# Side-chain replacements in a minibinder for a Clostridium DUF4180 protein

The target is a DUF4180 domain-containing protein from Clostridium.

Target sequence: MKYNVVEKLNKKYLEFNGASNEQIKSEQDSLDIISSCWESDVYNVLLHEEILSDDFFNLRTKLAGMILQKFINYRIKMVIVLNNEDRVNDRFREMMLESNKGKALGVFMDKSEAENWLLDIK

Starting binder: NEEFEEELEELIEMLIEMLNDLIEQMEESREEGGSEEDPEVFRSAFRLIVIFFSAMFEEIIEEEEEQ

Co-folded model of the target and the binder:
Amino acid sequence: MKYNVVEKLNKKYLEFNGASNEQIKSEQDSLDIISSCWESDVYNVLLHEEILSDDFFNLRTKLAGMILQKFINYRIKMVIVLNNEDRVNDRFREMMLESNKGKALGVFMDKSEAENWLLDIK
Amino acid sequence: NEEFEEELEELIEMLIEMLNDLIEQMEESREEGGSEEDPEVFRSAFRLIVIFFSAMFEEIIEEEEEQ
């Protein structure tokens, strides 16, 4: 899976935006992200909505939980940038709001907000 | 309902595994002579696990009640 290394204020993150039309559809697909972190030695990750499958946003599939387990185990901080607020149901949205208060997973519609949260700017 | 019980068991097992992994990370950090990591990292991870699983449990329970 292709990624860009982005640097802002002397801090780095990996950006995955779906340029290759690849998606994360399984727990196994998240290993590509982990490998990218090891290759680049960067553990802040920004995921655009396009690379996440519908199953990720469906809590019943457990896909999001399985991916979260990997990222917690490998100490990866993750932020998701949503293009469409209708991609998630009310329960997922409520989870997003609470998660954004922490430092492990964030979900935002504005990329600048996502970057600031991910890199602890301000 | 057997399908509901299987889904619930899978989610519980996943929760237990994630909590055990987090506990191991916390113990390893303490053994290394104090934490090099910000204590907020472990608190944030624990909070996220609780929030995420609460949402997943509620989805399963709500669907069962609607049937």
């Amino acid at each position: 899976m292709k990624y860009n290394v982005v640097e802002k204020l002397n801090k780095k993150y990996l950006e995955f935006n779906g340029a290759s039309n690849e998606q994360i559809k399984s727990e196994q697909d998240s290993l590509d992200i982990i490998s990218s972190c090891w290759e680049s030695d960067v553990y802040n990750v920004l995921l655009h909505e396009e690379i996440l499958s519908d199953d990720f946003f469906n809590l019943r599939t457990k896909l999001a939980g399985m991916i979260l387990q990997k990222f917690i185990n490998y100490r990866i901080k993750m932020v998701i940038v949503l293009n469409n607020e209708d991609r998630v149901n009310d329960r997922f949205r409520e989870m997003m709001l609470e998660s954004n208060k922490g430092k492990a997973l964030g979900v935002f519609m504005d990329k600048s907000e996502a970057e600031n949260w991910l890199l602890d700017i301000k | 309902n057997e399908e509901f019980e299987e889904e619930l068991e899978e989610l519980i097992e996943m929760l237990i595994e994630m909590l055990n992994d987090l506990i191991e990370q916390m113990e390893e950090s303490r053994e290394e002579g104090g934490s090099e990591e910000d204590p907020e990292v472990f608190r944030s991870a624990f909070r996220l696990i609780v929030i995420f699983f609460s949402a997943m449990f509620e989805e399963i329970i709500e669907e069962e009640e609607e049937q």

All structures and binding outcomes here come from computational prediction, not from experiment.

## E62D

The predicted outcome of E62D for engagement of the target is essentially no change. On the binder's second helix, glutamate and the shorter aspartate both form a salt bridge with target R91. The starting design remains the incumbent, the best design so far.

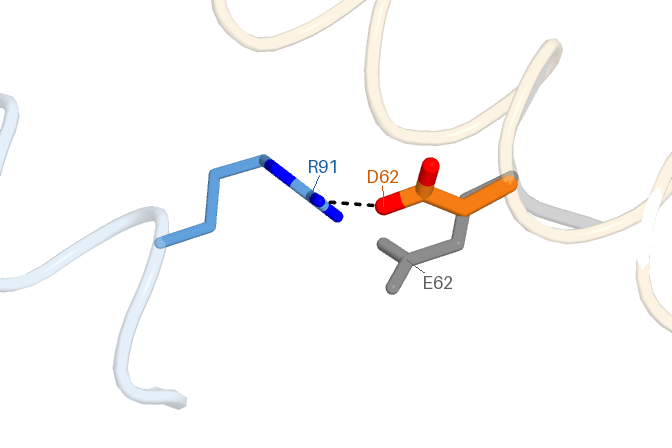
E62D beside target R91, with the old side chain gray, the new one orange and target residues blue. In every panel, a dashed line is a polar contact in that particular model; the description keeps to bonds found in a majority of the models.

## S44Q

The S44Q change seems, in the model, to help. Serine, on the second helix, lies against target K103 and hydrogen-bonds to its backbone. The longer glutamine keeps both interactions and reaches target G102, while binder R47 gains a hydrogen bond to the backbone of target E98. This wider coverage may explain the gain, and the mutant becomes the incumbent.

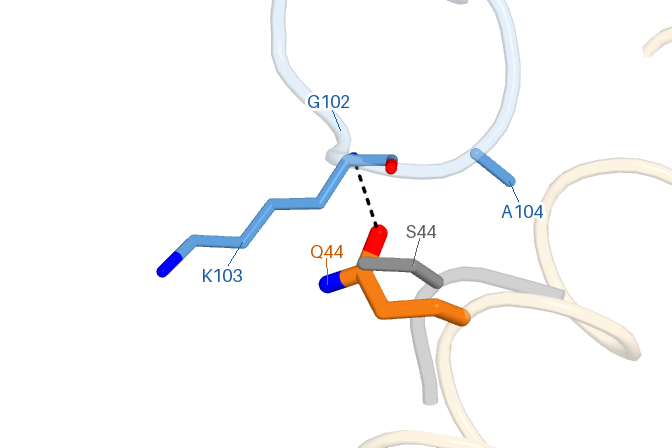
S44Q with target G102, K103 and A104.

## E37T

What E37T produces is about the same predicted binding. This binder loop position trades a salt bridge with target R75 for a hydrogen bond and close contact with the same arginine, apparently an even exchange. E37 stays.

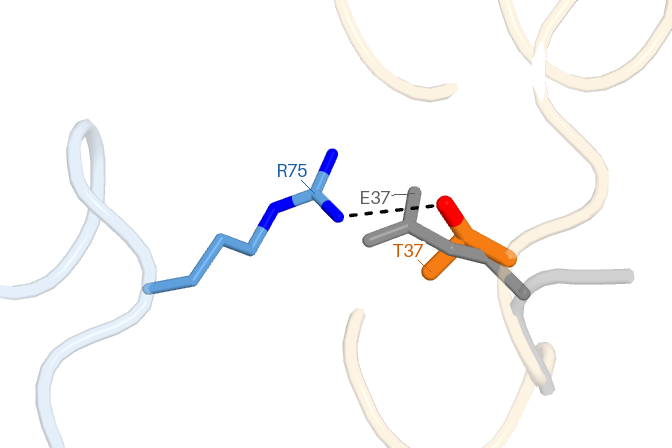
E37T with target R75.

## E17M

Assuming the binder acquires E17M, the complex is expected to be about as stable as before. Glutamate, on the first helix, only grazes target Q69, whereas methionine rests against it. The added contact brings no evident benefit and is not kept.

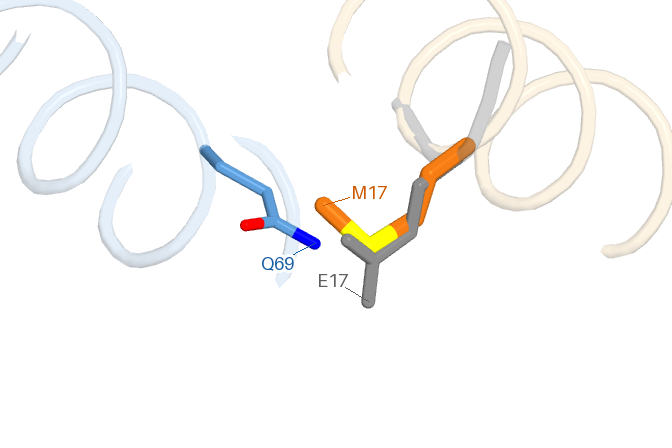
E17M with target Q69.

## I60V

The computed outcome of I60V is no real change. Valine, on the second helix, settles against target R60, which isoleucine hardly reaches, but binder E59 stops packing against target R91. The two shifts may cancel, and the incumbent stands.

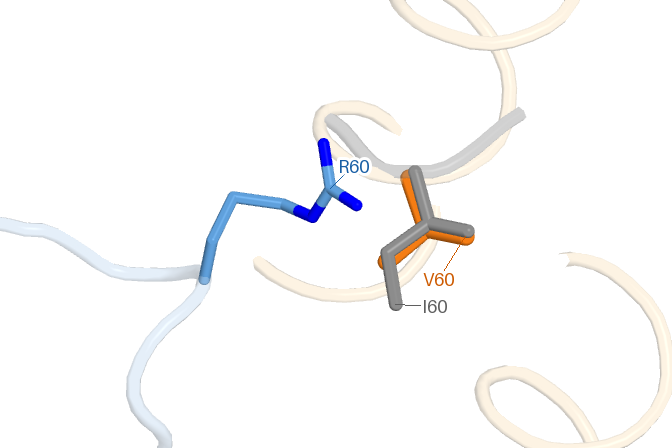
I60V with target R60.

## F42W

The F42W change is predicted to hurt. Either aromatic ring on the second helix merely brushes target R75. Elsewhere, binder Q25 loses its hydrogen bond to R75, although it gains contact with target N73 and binder E59 bonds to target N89. The larger ring may disturb its surroundings, and F42 stays.

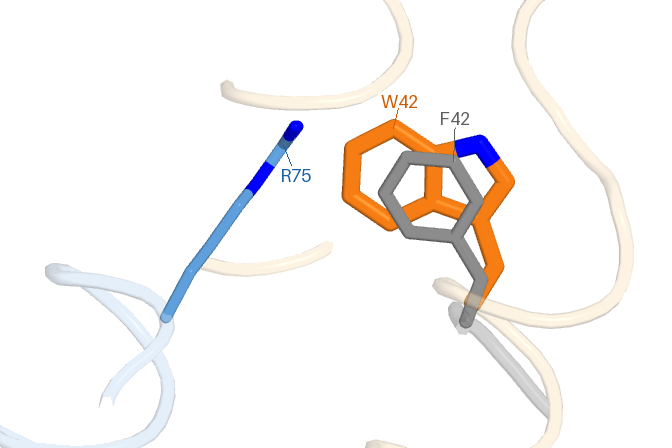
F42W with target R75.

## E37H+E59A

What E37H+E59A produces is weaker predicted binding. Histidine in the binder loop gives up the salt bridge to target R75. Alanine on the second helix loses glutamate's packing against target R60 and R91, along with its salt bridge to R91. Binder Q25, A55 and E58 also lose interactions with R75 or R91. Neither replacement can be blamed alone, and both are dropped.

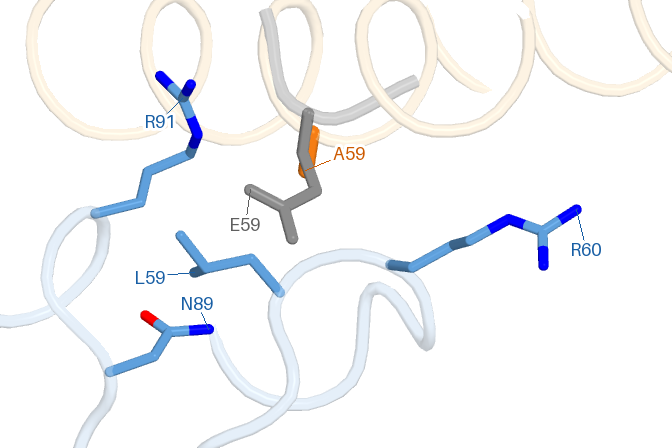
E59A with target L59, R60, N89 and R91.

## E10V+F52A

With E10V+F52A, the complex is expected to be far less stable, and no reliable bound arrangement emerges. In the incumbent, E10 on the first helix pairs with target K62, while F52 on the second sits against target A64, L68, M95 and L105. The mutant removes both a charge and a large hydrophobic ring, so their shares in the loss are unknown. It is discarded.

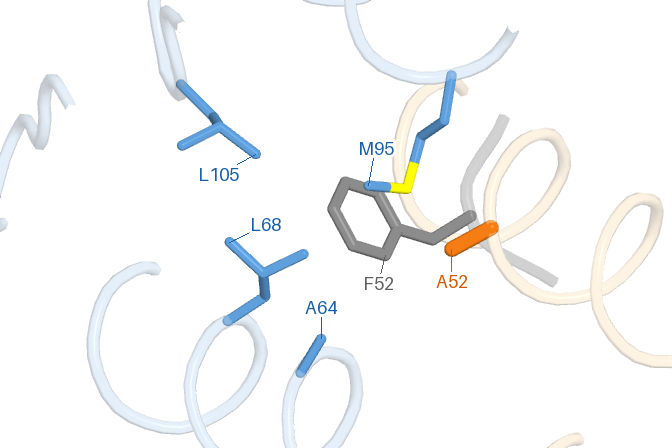
F52A with target A64, L68, M95 and L105.

## F52R

The predicted outcome of F52R is a large loss, again with no trustworthy placement of the binder. Arginine brings a charge to the nonpolar patch that phenylalanine covers, where burying it would be costly. This single replacement suggests that F52 is a hydrophobic anchor, and the incumbent retains it.

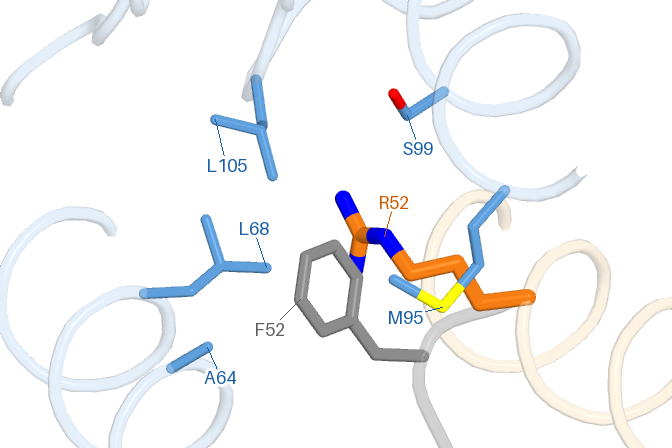
F52R with target A64, L68, M95, S99 and L105.

## L48A

The L48A change seems to help predicted binding. Leucine, on the second helix, contacts target L68, A104 and L105, while alanine keeps only L68. Farther along, however, binder M56 now meets target G65, and binder E59 meets target L59. A smaller side chain may let the whole helix seat better. This mutant is the new incumbent.

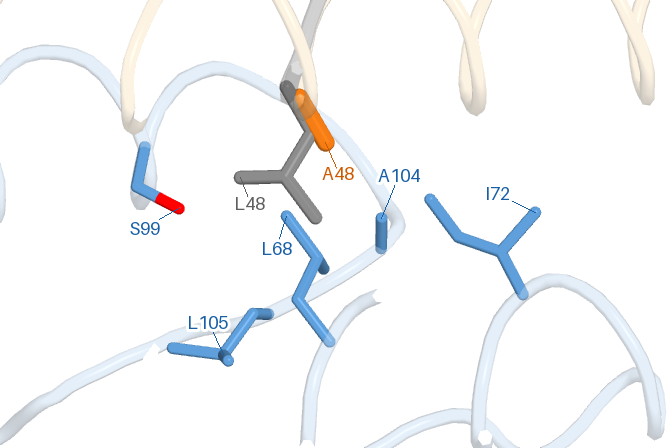
L48A with target L68, I72, S99, A104 and L105.

## D38E

What D38E produces is weaker modelled binding. Neither acid at this binder loop position holds a lasting contact with the target, so the contacts do not explain the loss. D38 stays.

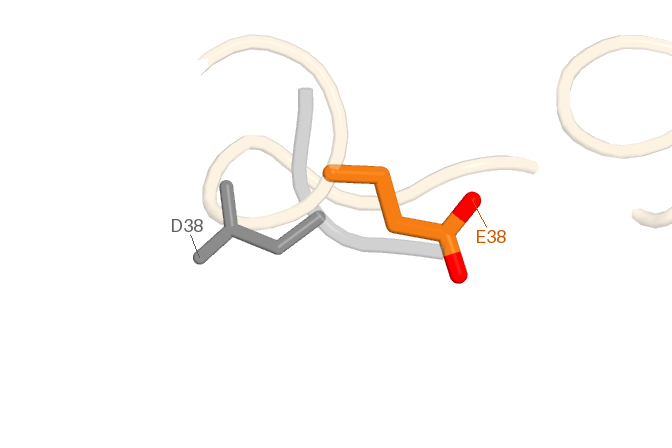
D38E, with no target residue near enough to be drawn.

## E62D with S44Q and L48A present

Assuming the current incumbent acquires E62D, the complex is expected to be about as stable as before. The salt bridge to target R91 again survives, and binder I51 gains contact with target S99. Either acid appears to serve, and E62 stays.

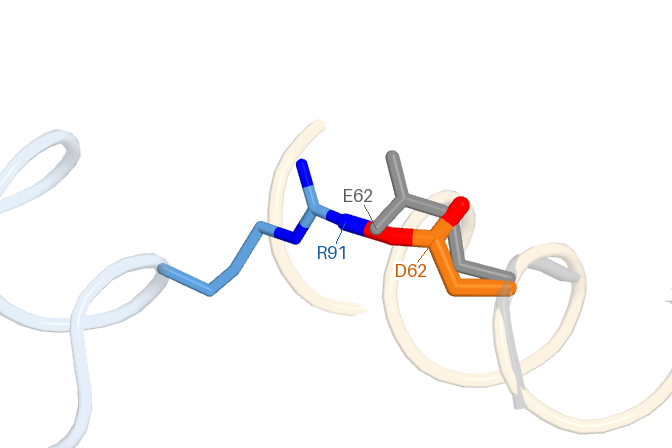
E62D with target R91.

## A45V

The computed outcome of A45V is a large loss. Both residues, on the second helix, touch target I72, but with valine, binder V41, R47 and A48 lose their packing against target R75, K101 and L68, respectively. New contacts for binder R47 and F52 do not compensate. The branched side chain probably displaces a closely fitted helix, and alanine stays.

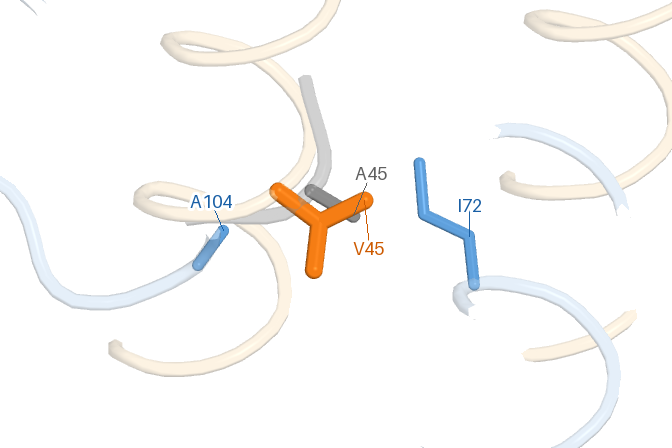
A45V with target I72 and A104.

## R47Q

The R47Q change is predicted to hurt badly. Arginine, on the second helix, hydrogen-bonds to the backbone of target E98 and lies along target K101. Glutamine sustains neither interaction, and binder V41 loses contact with target R75. Arginine's reach and hydrogen-bond donors seem important, so R47 remains.

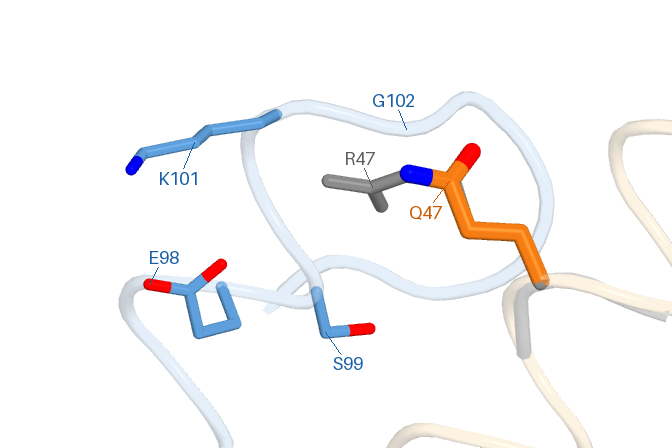
R47Q with target E98, S99, K101 and G102.

## E58L

What E58L produces is tighter predicted binding. In the incumbent, this second-helix glutamate leans on target R91 without forming a salt bridge. Leucine keeps the contact, and binder R47 gains one with target G102. A nonpolar side chain may suit arginine's hydrocarbon stem better than an unpaired acid does. E58L joins the incumbent.

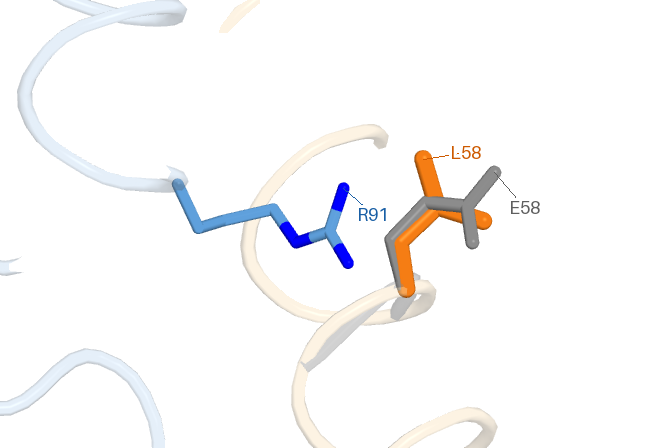
E58L with target R91.

## M18H

Assuming the binder acquires M18H, the complex is expected to be less stable. Methionine, on the first helix, packs against target L68 and Q69. Histidine hydrogen-bonds to target Q69 and the G65 backbone but leaves L68, and binder E10 loses its salt bridge to target K62. The new polar bonds apparently cannot repay these losses, so M18 stays.

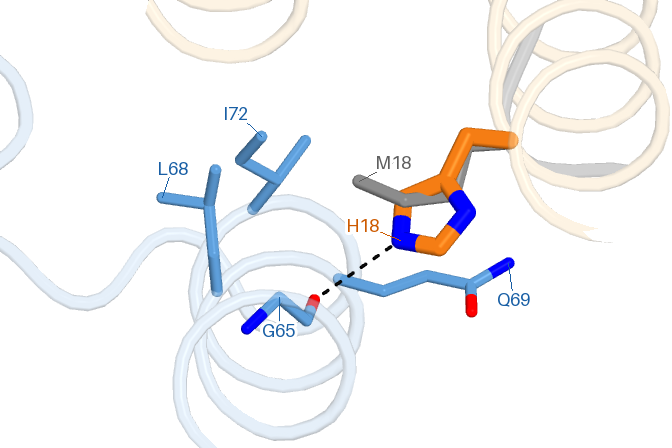
M18H with target G65, L68, Q69 and I72.

## D21Q+Q25L

The predicted outcome of D21Q+Q25L, both on the first helix, is a loss. Q21 still hydrogen-bonds to target Q69 but only touches target N73, to which aspartate bonds. L25 trades hydrogen bonds with target N73 and R75 for contact with target I72. Binder D38 takes over the R75 salt bridge from E37, and binder V41 loses R75. The thinner polar network may be responsible, though the replacements cannot be separated. Neither is kept.

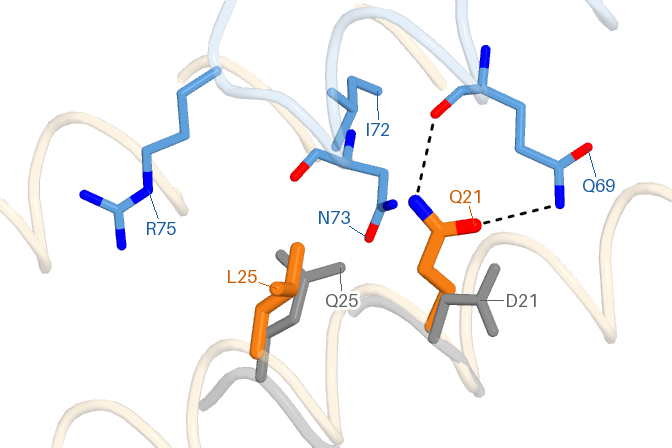
D21Q+Q25L with target Q69, I72, N73 and R75.

## E59Q+E63D

The E59Q+E63D change, late in the second helix, is predicted to help. Q59 loses the salt bridge to target R91 but keeps its packing against target L59, R60 and R91 and its hydrogen bond to target N89. D63 retains the salt bridge to R60 without glutamate's packing, and binder R47 loses target G102. These contacts do not explain the gain, and neither replacement can take sole credit. Both are carried forward.

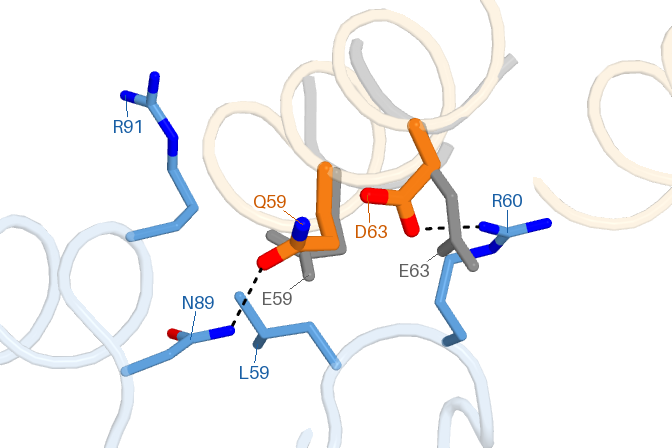
E59Q+E63D with target L59, R60, N89 and R91.

## What the target wants from a binder

The best design carries S44Q+L48A+E58L+E59Q+E63D. Its interface is modelled with confidence, and its predicted binding is far better than that of the starting design.

Final binder: NEEFEEELEELIEMLIEMLNDLIEQMEESREEGGSEEDPEVFRQAFRAIVIFFSAMFLQIIEDEEEQ

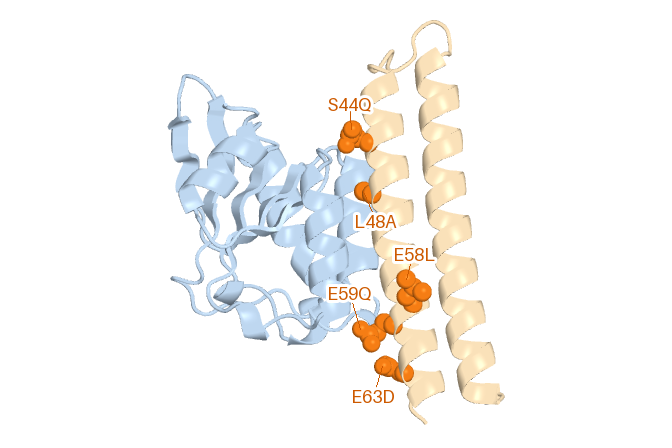
The final complex, with the target pale blue, the binder pale orange and side chains that differ from the start as orange spheres.

The predictions favor a hydrophobic center, with binder F52 against target A64, L68, M95 and L105, and binder M18 against target L68 and Q69. Nearby, binder positions 45 and 48 do best with alanine, probably because the second helix must lie close to target I72 and L68.

Around this center, the models favor long polar side chains that reach the target backbone: binder Q44 to K103 and binder R47 to E98. The preferred design also keeps binder D21 and Q25 hydrogen-bonded to target Q69, N73 and R75. Binder acids pair with the target's basic residues: E7 and D63 with R60, E10 with K62, E37 with R75, and E62 with R91. Yet not every neighbor of an arginine needs a charge, since binder L58 and Q59 both sit against target R91, and threonine is tolerated at binder position 37.

The predictions argue most strongly against a charge at binder position 52, added bulk at 45 and glutamine in place of R47. They also disfavor histidine at 18, tryptophan at 42 and glutamate at 38. An extra contact alone is no guarantee of better predicted binding, so each replacement is best judged by its effect on the whole interface.